Researcher: The target is a PAS domain S-box-containing protein from Nitrosomonas: MNITSENTAELYDSRLQLRNKTTPVTLILTENGTVIESNEKSEKLLGLTIGKTGRKHISSLIPLLTEIDLLEKGNERVNPYLRFLSRIGHRFKVTGAQGRELSCLLYFSDIEYDNQHLIMVMIHPA

The starting design is a 65-residue minibinder: MSLDRSDEKLLEAAREFVREYKELLEEDDSPSARFWAVVAAQALRNIFGDLPSDESREEFEELFN

Predicted starting complex, target first:
Amino acid sequence: MNITSENTAELYDSRLQLRNKTTPVTLILTENGTVIESNEKSEKLLGLTIGKTGRKHISSLIPLLTEIDLLEKGNERVNPYLRFLSRIGHRFKVTGAQGRELSCLLYFSDIEYDNQHLIMVMIHPA
Amino acid sequence: MSLDRSDEKLLEAAREFVREYKELLEEDDSPSARFWAVVAAQALRNIFGDLPSDESREEFEELFN
């Protein structure tokens, strides 16, 4: 039985309502950097439309991730260099809605859901 | 490591996640509510582990009072 395909529209509506309550600007990624969940602030700030098609890769939003791996090799956790940059207040370039270049503070965090490792990214415009 | 910028943003995020987490616990048991409740709880745990000073940890713990 494939439950996920039966209620995609209903699940999307639920996620949109929940995302309207979620602050700060938040993205949820798979290990390969695909954005699978976001909140309403993320859609407005970043121009995202999260559906079955058109899922974006995080490197299209955070260009540094074309050069720096999201995960540390060998342990599948967020790259310590990214966590270091976040901790010292590095201002990441972020591609916003309509291609607008933003300067943001980021926070990367490993999360576990339903035996899946996911990555949360919080985005604070500077 | 600067406390003023990233720690303040982490504590701000924690306040929002505590509020969101409490609201999610009161909602019906939907898959989306469960997902974001898990995200919020883990974000809070990870933020606490990333706070470097006793002062910021005390402030974090006060969010739950």

How does it sit?

Modeller: Its first two helices lie across the target's strands. Helix 1 meets target P24, L105, Y107 and M122, while helix 2 runs from target I28 and Y113 back to Y107. All structures and binding changes here are computed predictions, not measurements.

Researcher: The first mutant has R19K, L24F and N46E. Binder R19 and L24 have no steady target contact, while N46 hydrogen-bonds to target Y107, S109 and D110. Would this count as affinity-maturing?

Modeller: No, predicted affinity erodes sharply, and no reliable pose emerges. Replacing a neutral amide with a negative charge beside target D110 is a plausible cause, though the edits aren't separated.

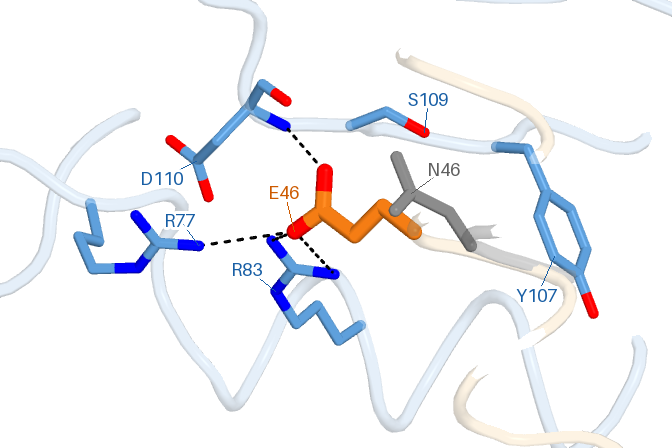
N46E near target Y107, S109 and D110, with the old side chain gray, the new one orange and target residues blue. Here and below, any dashes link polar atoms that lie close in one sampled model; the description keeps to bonds found in a majority of the models.

Researcher: Next come R5M, F17K and W36S. Binder R5 makes no regular contact, F17 rests on target P24 and M122, and W36 covers target R19, T26, I28, E37 and S38. What's the binding verdict?

Modeller: Unfavorable: much weaker predicted binding, with no dependable placement. Two aromatic side chains become polar at once, probably costing much of the buried nonpolar surface.

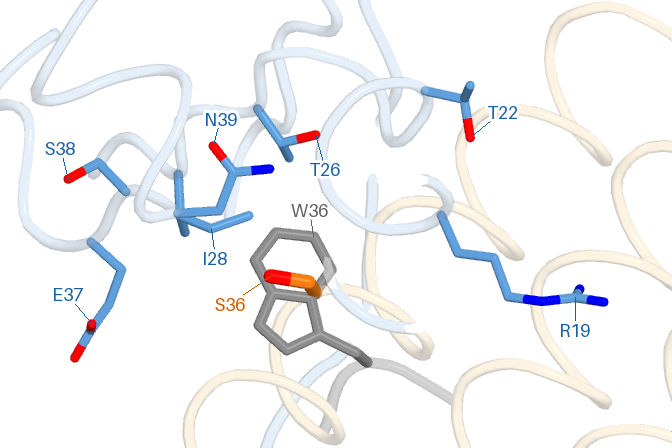
W36S with target T26, I28, E37 and S38.

Researcher: M1T, W36Y and N46S change a residue that grazes target I88, the broad tryptophan and the hydrogen-bonding asparagine. Keep or toss?

Modeller: Toss; predicted binding worsens greatly and the pose is uncertain. Tyrosine covers less than tryptophan and serine has less reach than asparagine, so either could contribute.

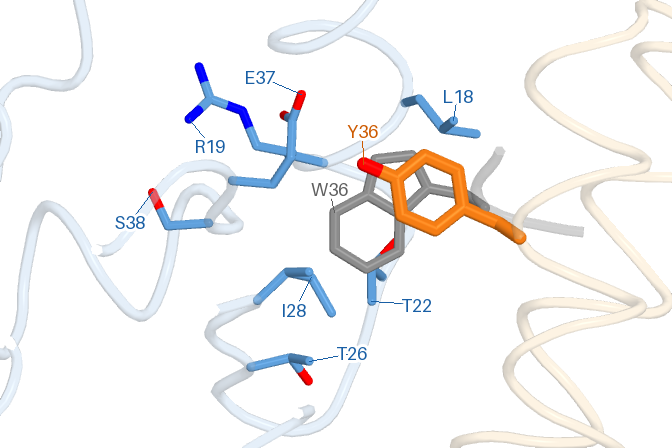
W36Y laid onto the earlier design's pose, near target T26, I28 and S38.

Researcher: Binder S6 hydrogen-bonds to the backbone of target R87. Does the S6E mutant bind more tightly than the parent sequence?

Modeller: No, it is predicted to bind about as tightly, so the edit isn't adopted. The glutamate lies against R87 without that hydrogen bond, apparently an even trade.

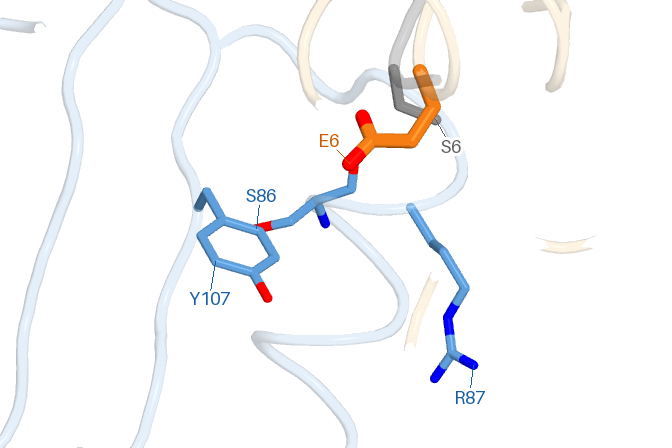
S6E beside target S86 and R87.

Researcher: F17S and I47V alter the binder residues touching target P24 and M122, and target Y107, respectively. Do they mature affinity?

Modeller: No, computed affinity falls steeply, leaving no trustworthy pose. Both edits shrink hydrophobic side chains, which may leave too little to cover the strands.

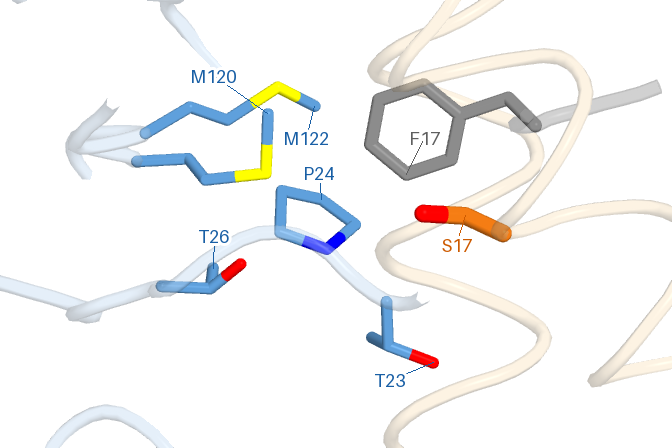
F17S near target P24, M120 and M122.

Researcher: What's the verdict on S32L with W36N? Binder S32 has no stable contact, and W36 spans the patch around target T26 and I28.

Modeller: Unfavorable: modelled binding is far weaker, and the binder can't be placed with confidence. A small amide probably cannot stand in for the indole ring, although S32L may also matter.

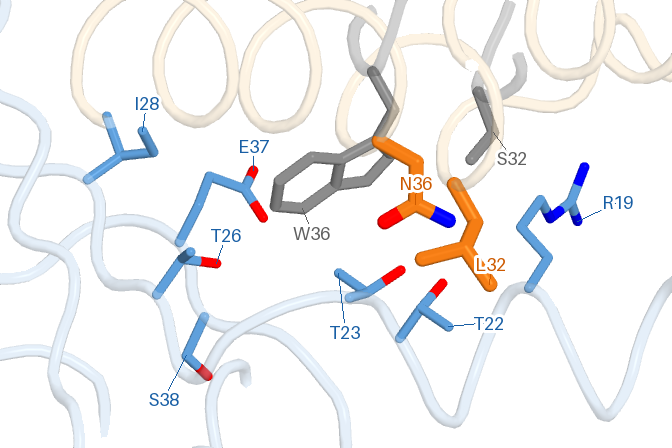
W36N and S32L near target T26, I28 and E37.

Researcher: Now A13S and F35Y. Binder A13 touches target P24 and M122, and F35 sits against target I28, E37 and Y113. Keep or toss?

Modeller: Toss; predicted binding worsens. Y35 keeps the same neighbors, but S13 only brushes target P24 and H124. A new salt bridge from binder E27 to target R19 doesn't compensate. Either added hydroxyl may be unwelcome in largely nonpolar surroundings.

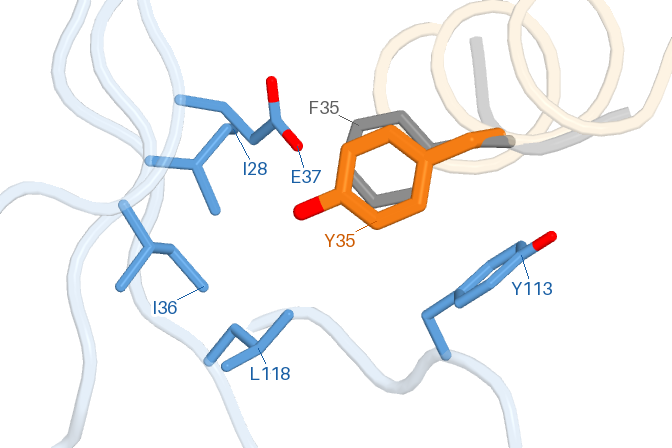
F35Y among target I28, E37, Y113 and L118.

Researcher: A13F and F17L change two residues that both contact target P24 and M122. Does this mutant bind more tightly than the parent sequence?

Modeller: Yes, more tightly in the prediction, and it becomes the parent sequence. F13 reaches target L105, Y107, M122 and H124, L17 retains M122, and binder E16 now meets P24. Binder K9 and D50 lose some packing. Moving the ring one helical turn probably covers the strands better, while leucine keeps position 17 hydrophobic.

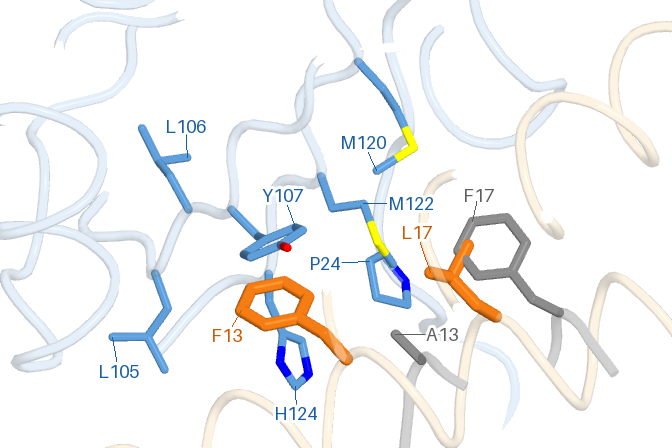
A13F and F17L with target L105, Y107, M122 and H124.

Researcher: Binder L3 is in the N-terminal loop, with no lasting target contact. Would L3S be affinity-maturing?

Modeller: No, predicted affinity stays flat, and L3 remains. Serine doesn't engage the target either. Binder W36 loses a contact with target N39, to no evident effect.

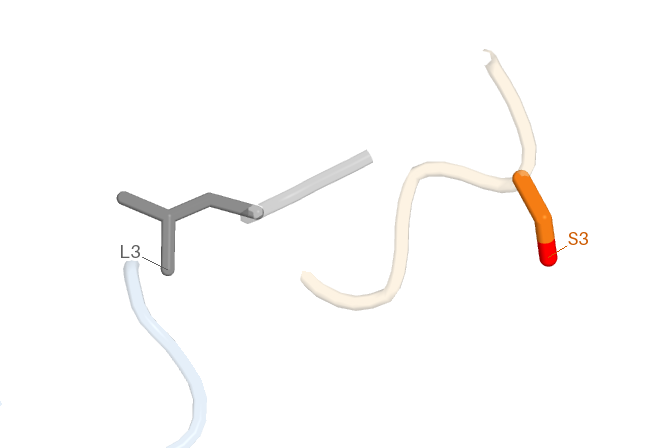
L3S, with the old binder laid onto the new pose and no target residue close enough to draw.

Researcher: And the verdict on F13A with L24I? Binder F13 covers target L105, Y107, M122 and H124, whereas L24 stays off the interface.

Modeller: Unfavorable: much weaker computed binding. A13 reaches only M122, and I24 still makes no steady contact. Binder E16 and L17 lose their contacts too, and I47 loses a backbone hydrogen bond to target Y107. That suggests the ring anchors helix 1, though L24I could play a part.

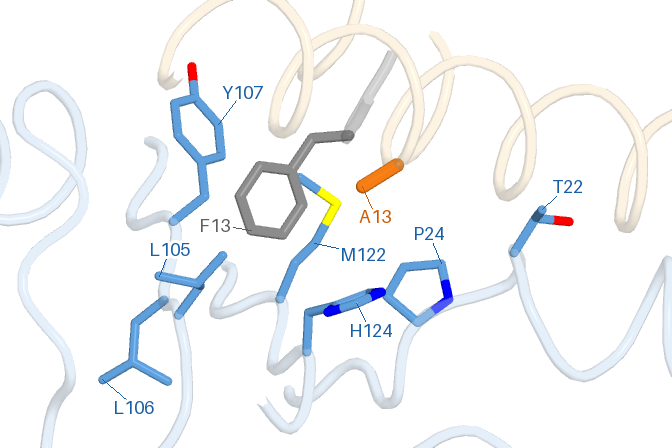
F13A facing target L105, Y107, M122 and H124.

Researcher: In the parent sequence, D50 forms a salt bridge with target R83 and a hydrogen bond to target Y107. D50E: keep or toss?

Modeller: Keep; predicted binding improves, and E50 joins the parent sequence. It holds the Y107 hydrogen bond but not the salt bridge. Binder L10 gains contact with target R87, while I47 loses its backbone bond to Y107. The longer side chain may let the helices settle better, but the contacts don't clearly explain the gain.

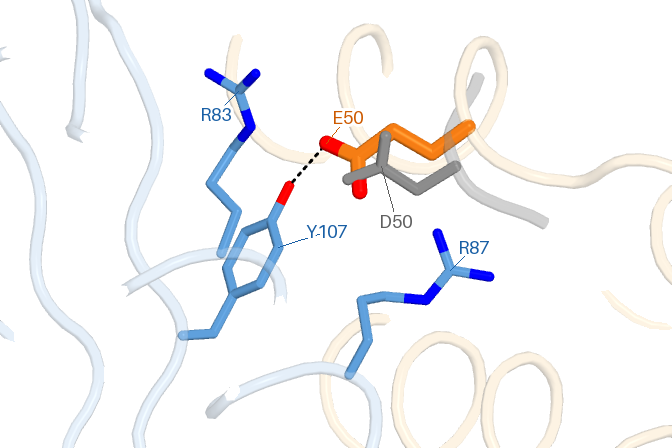
D50E near target R83, R87 and Y107.

Researcher: Next is W36Y with I47M. Binder W36 now lies over target T26, I28, E37, S38 and N39, and I47 against target Y107. Tighter than the parent sequence?

Modeller: No, less tight by prediction. Y36 hydrogen-bonds to the S38 backbone but gives up the broad packing. M47 still touches Y107, and binder L10 loses target R87. The hydrogen bond seems a poor exchange for the indole's surface, though methionine's flexibility could also cost something.

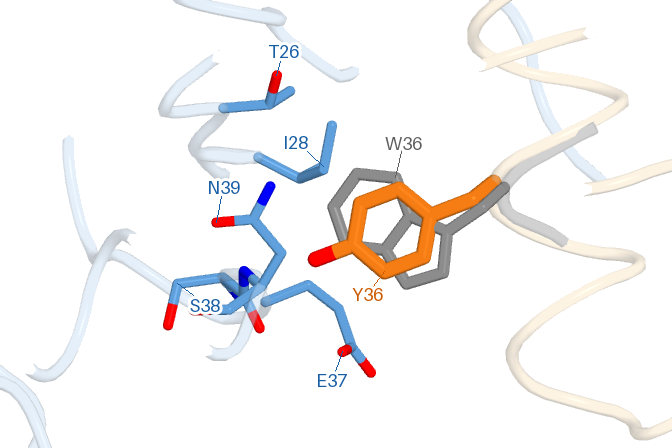
W36Y with target T26, I28, S38 and N39.

Researcher: Would L10E with F35L mature affinity? Binder L10 contacts target R87 and Y107, and F35 contacts target I28, E37 and Y113.

Modeller: No, predicted affinity drops heavily and the pose shifts. E10 keeps only Y107, while L35 retains its neighbors. Helix 1 makes new contacts with target T23, P24 and T26, but binder F13 loses target L105 and L106, and E16 loses P24. A charge against Y107 may dislodge that helix, or the smaller L35 may loosen the fit.

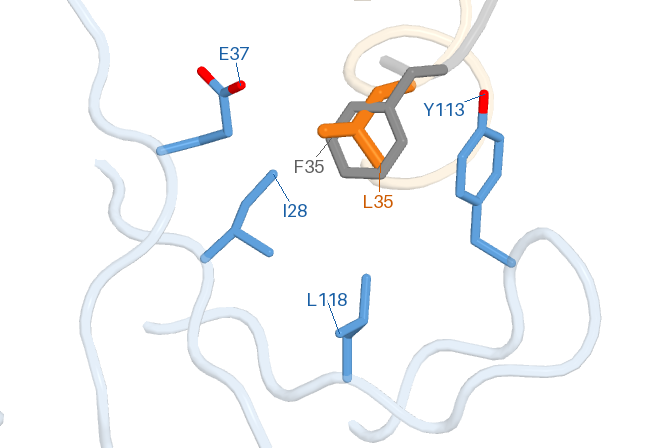
F35L among target I28, E37, Y113 and L118.

Researcher: Consider F35R, Q42S and N46R. Binder F35 occupies the patch by target I28 and Y113. Q42 touches target I111 and bonds to the E112 backbone, and N46 bonds to target S109 and the D110 backbone. What's the verdict?

Modeller: Unfavorable: far weaker predicted binding, without a credible pose. Arginine might seem suited to the nearby acidic residues, but the mutant replaces a ring and both amides that bond to the strand's backbone. Any of these could be responsible.

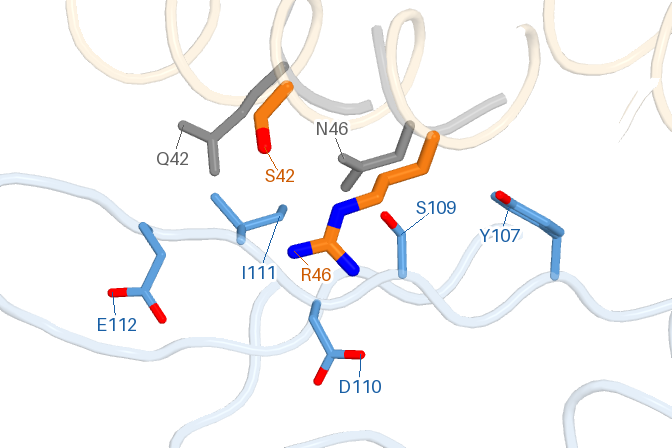
N46R and Q42S along target S109, D110, I111 and E112.

Researcher: Binder F60, in helix 3, has no steady contact with the target. F60L: keep or toss?

Modeller: Toss; modelled binding worsens. L60 is also off the interface, so contacts offer no explanation. Phenylalanine may help support the binder's own fold.

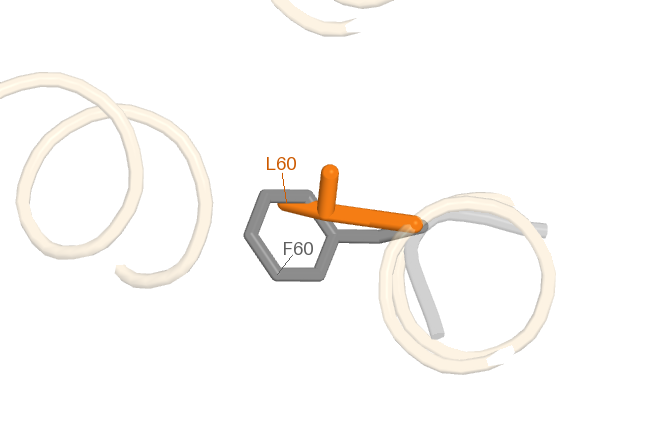
F60L, with no target residue close enough to draw.

Researcher: Take S6E, K9Q and E16H. Binder S6 touches and hydrogen-bonds to target R87, K9 skims target R87, G89 and L105, and E16 rests on target P24. Does this mutant bind more tightly than the parent sequence?

Modeller: Yes, it is predicted to, and these edits carry forward. E6 lies against target R87 and I88, Q9 hydrogen-bonds to the target's S86 backbone and touches L105, and H16 stays on P24. Removing a positive charge near R87 while adding a hydrogen bond could explain it. S6E alone made no real difference in an earlier parent sequence, but no single edit can be credited here.

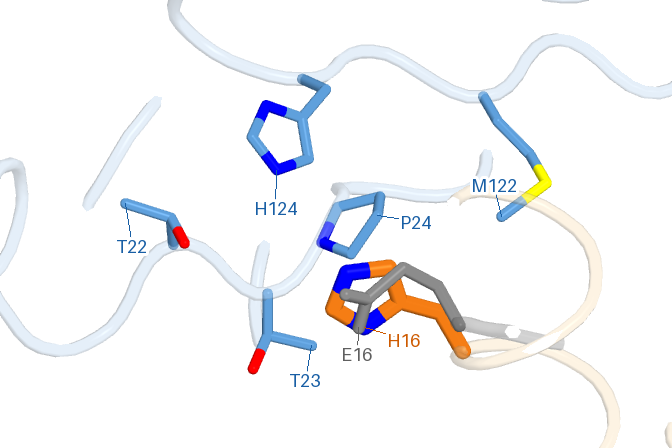
E16H near target T23, P24 and H124.

Researcher: Which design comes out best overall?

Modeller: That last mutant, carrying S6E, K9Q, A13F, E16H, F17L and D50E. Its predicted binding is far better than the starting design's, with a confidently modelled interface.

Its sequence is: MSLDREDEQLLEFARHLVREYKELLEEDDSPSARFWAVVAAQALRNIFGELPSDESREEFEELFN

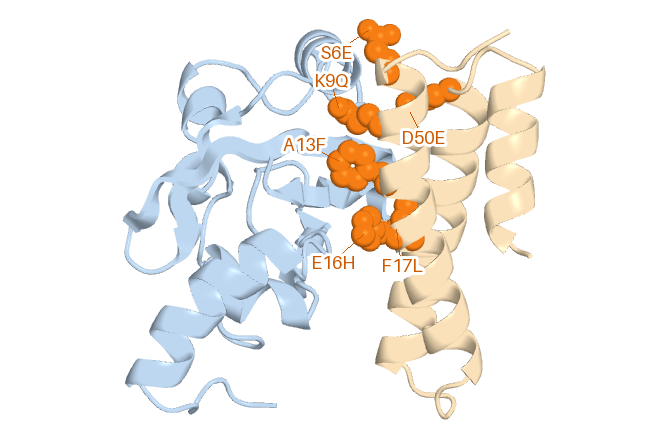
The final complex, with the target pale blue, the binder pale orange and side chains that differ from the start as orange spheres.

Researcher: So what does this target want from a binder?

Modeller: The predictions favor broad hydrophobic coverage of its strands, bordered by hydrogen bonds. On binder helix 1, that means an aromatic ring at 13 over target L105, Y107 and M122, flanked by leucines at 10 and 17. E6, Q9 and H16 suit the rim as a set.

On helix 2, they favor F35 and W36 around target I28, with V38, V39, A43 and I47 continuing the nonpolar face. The neutral amides Q42 and N46 bond to the target strand from S109 to E112, and glutamate is preferred over aspartate at 50, beside target Y107.

They argue against shrinking 13 or 36, putting polar or charged residues at 10, 17 or 35, and replacing the amides, although that evidence comes from combined edits. They also favor retaining F60, even though it lies away from the target.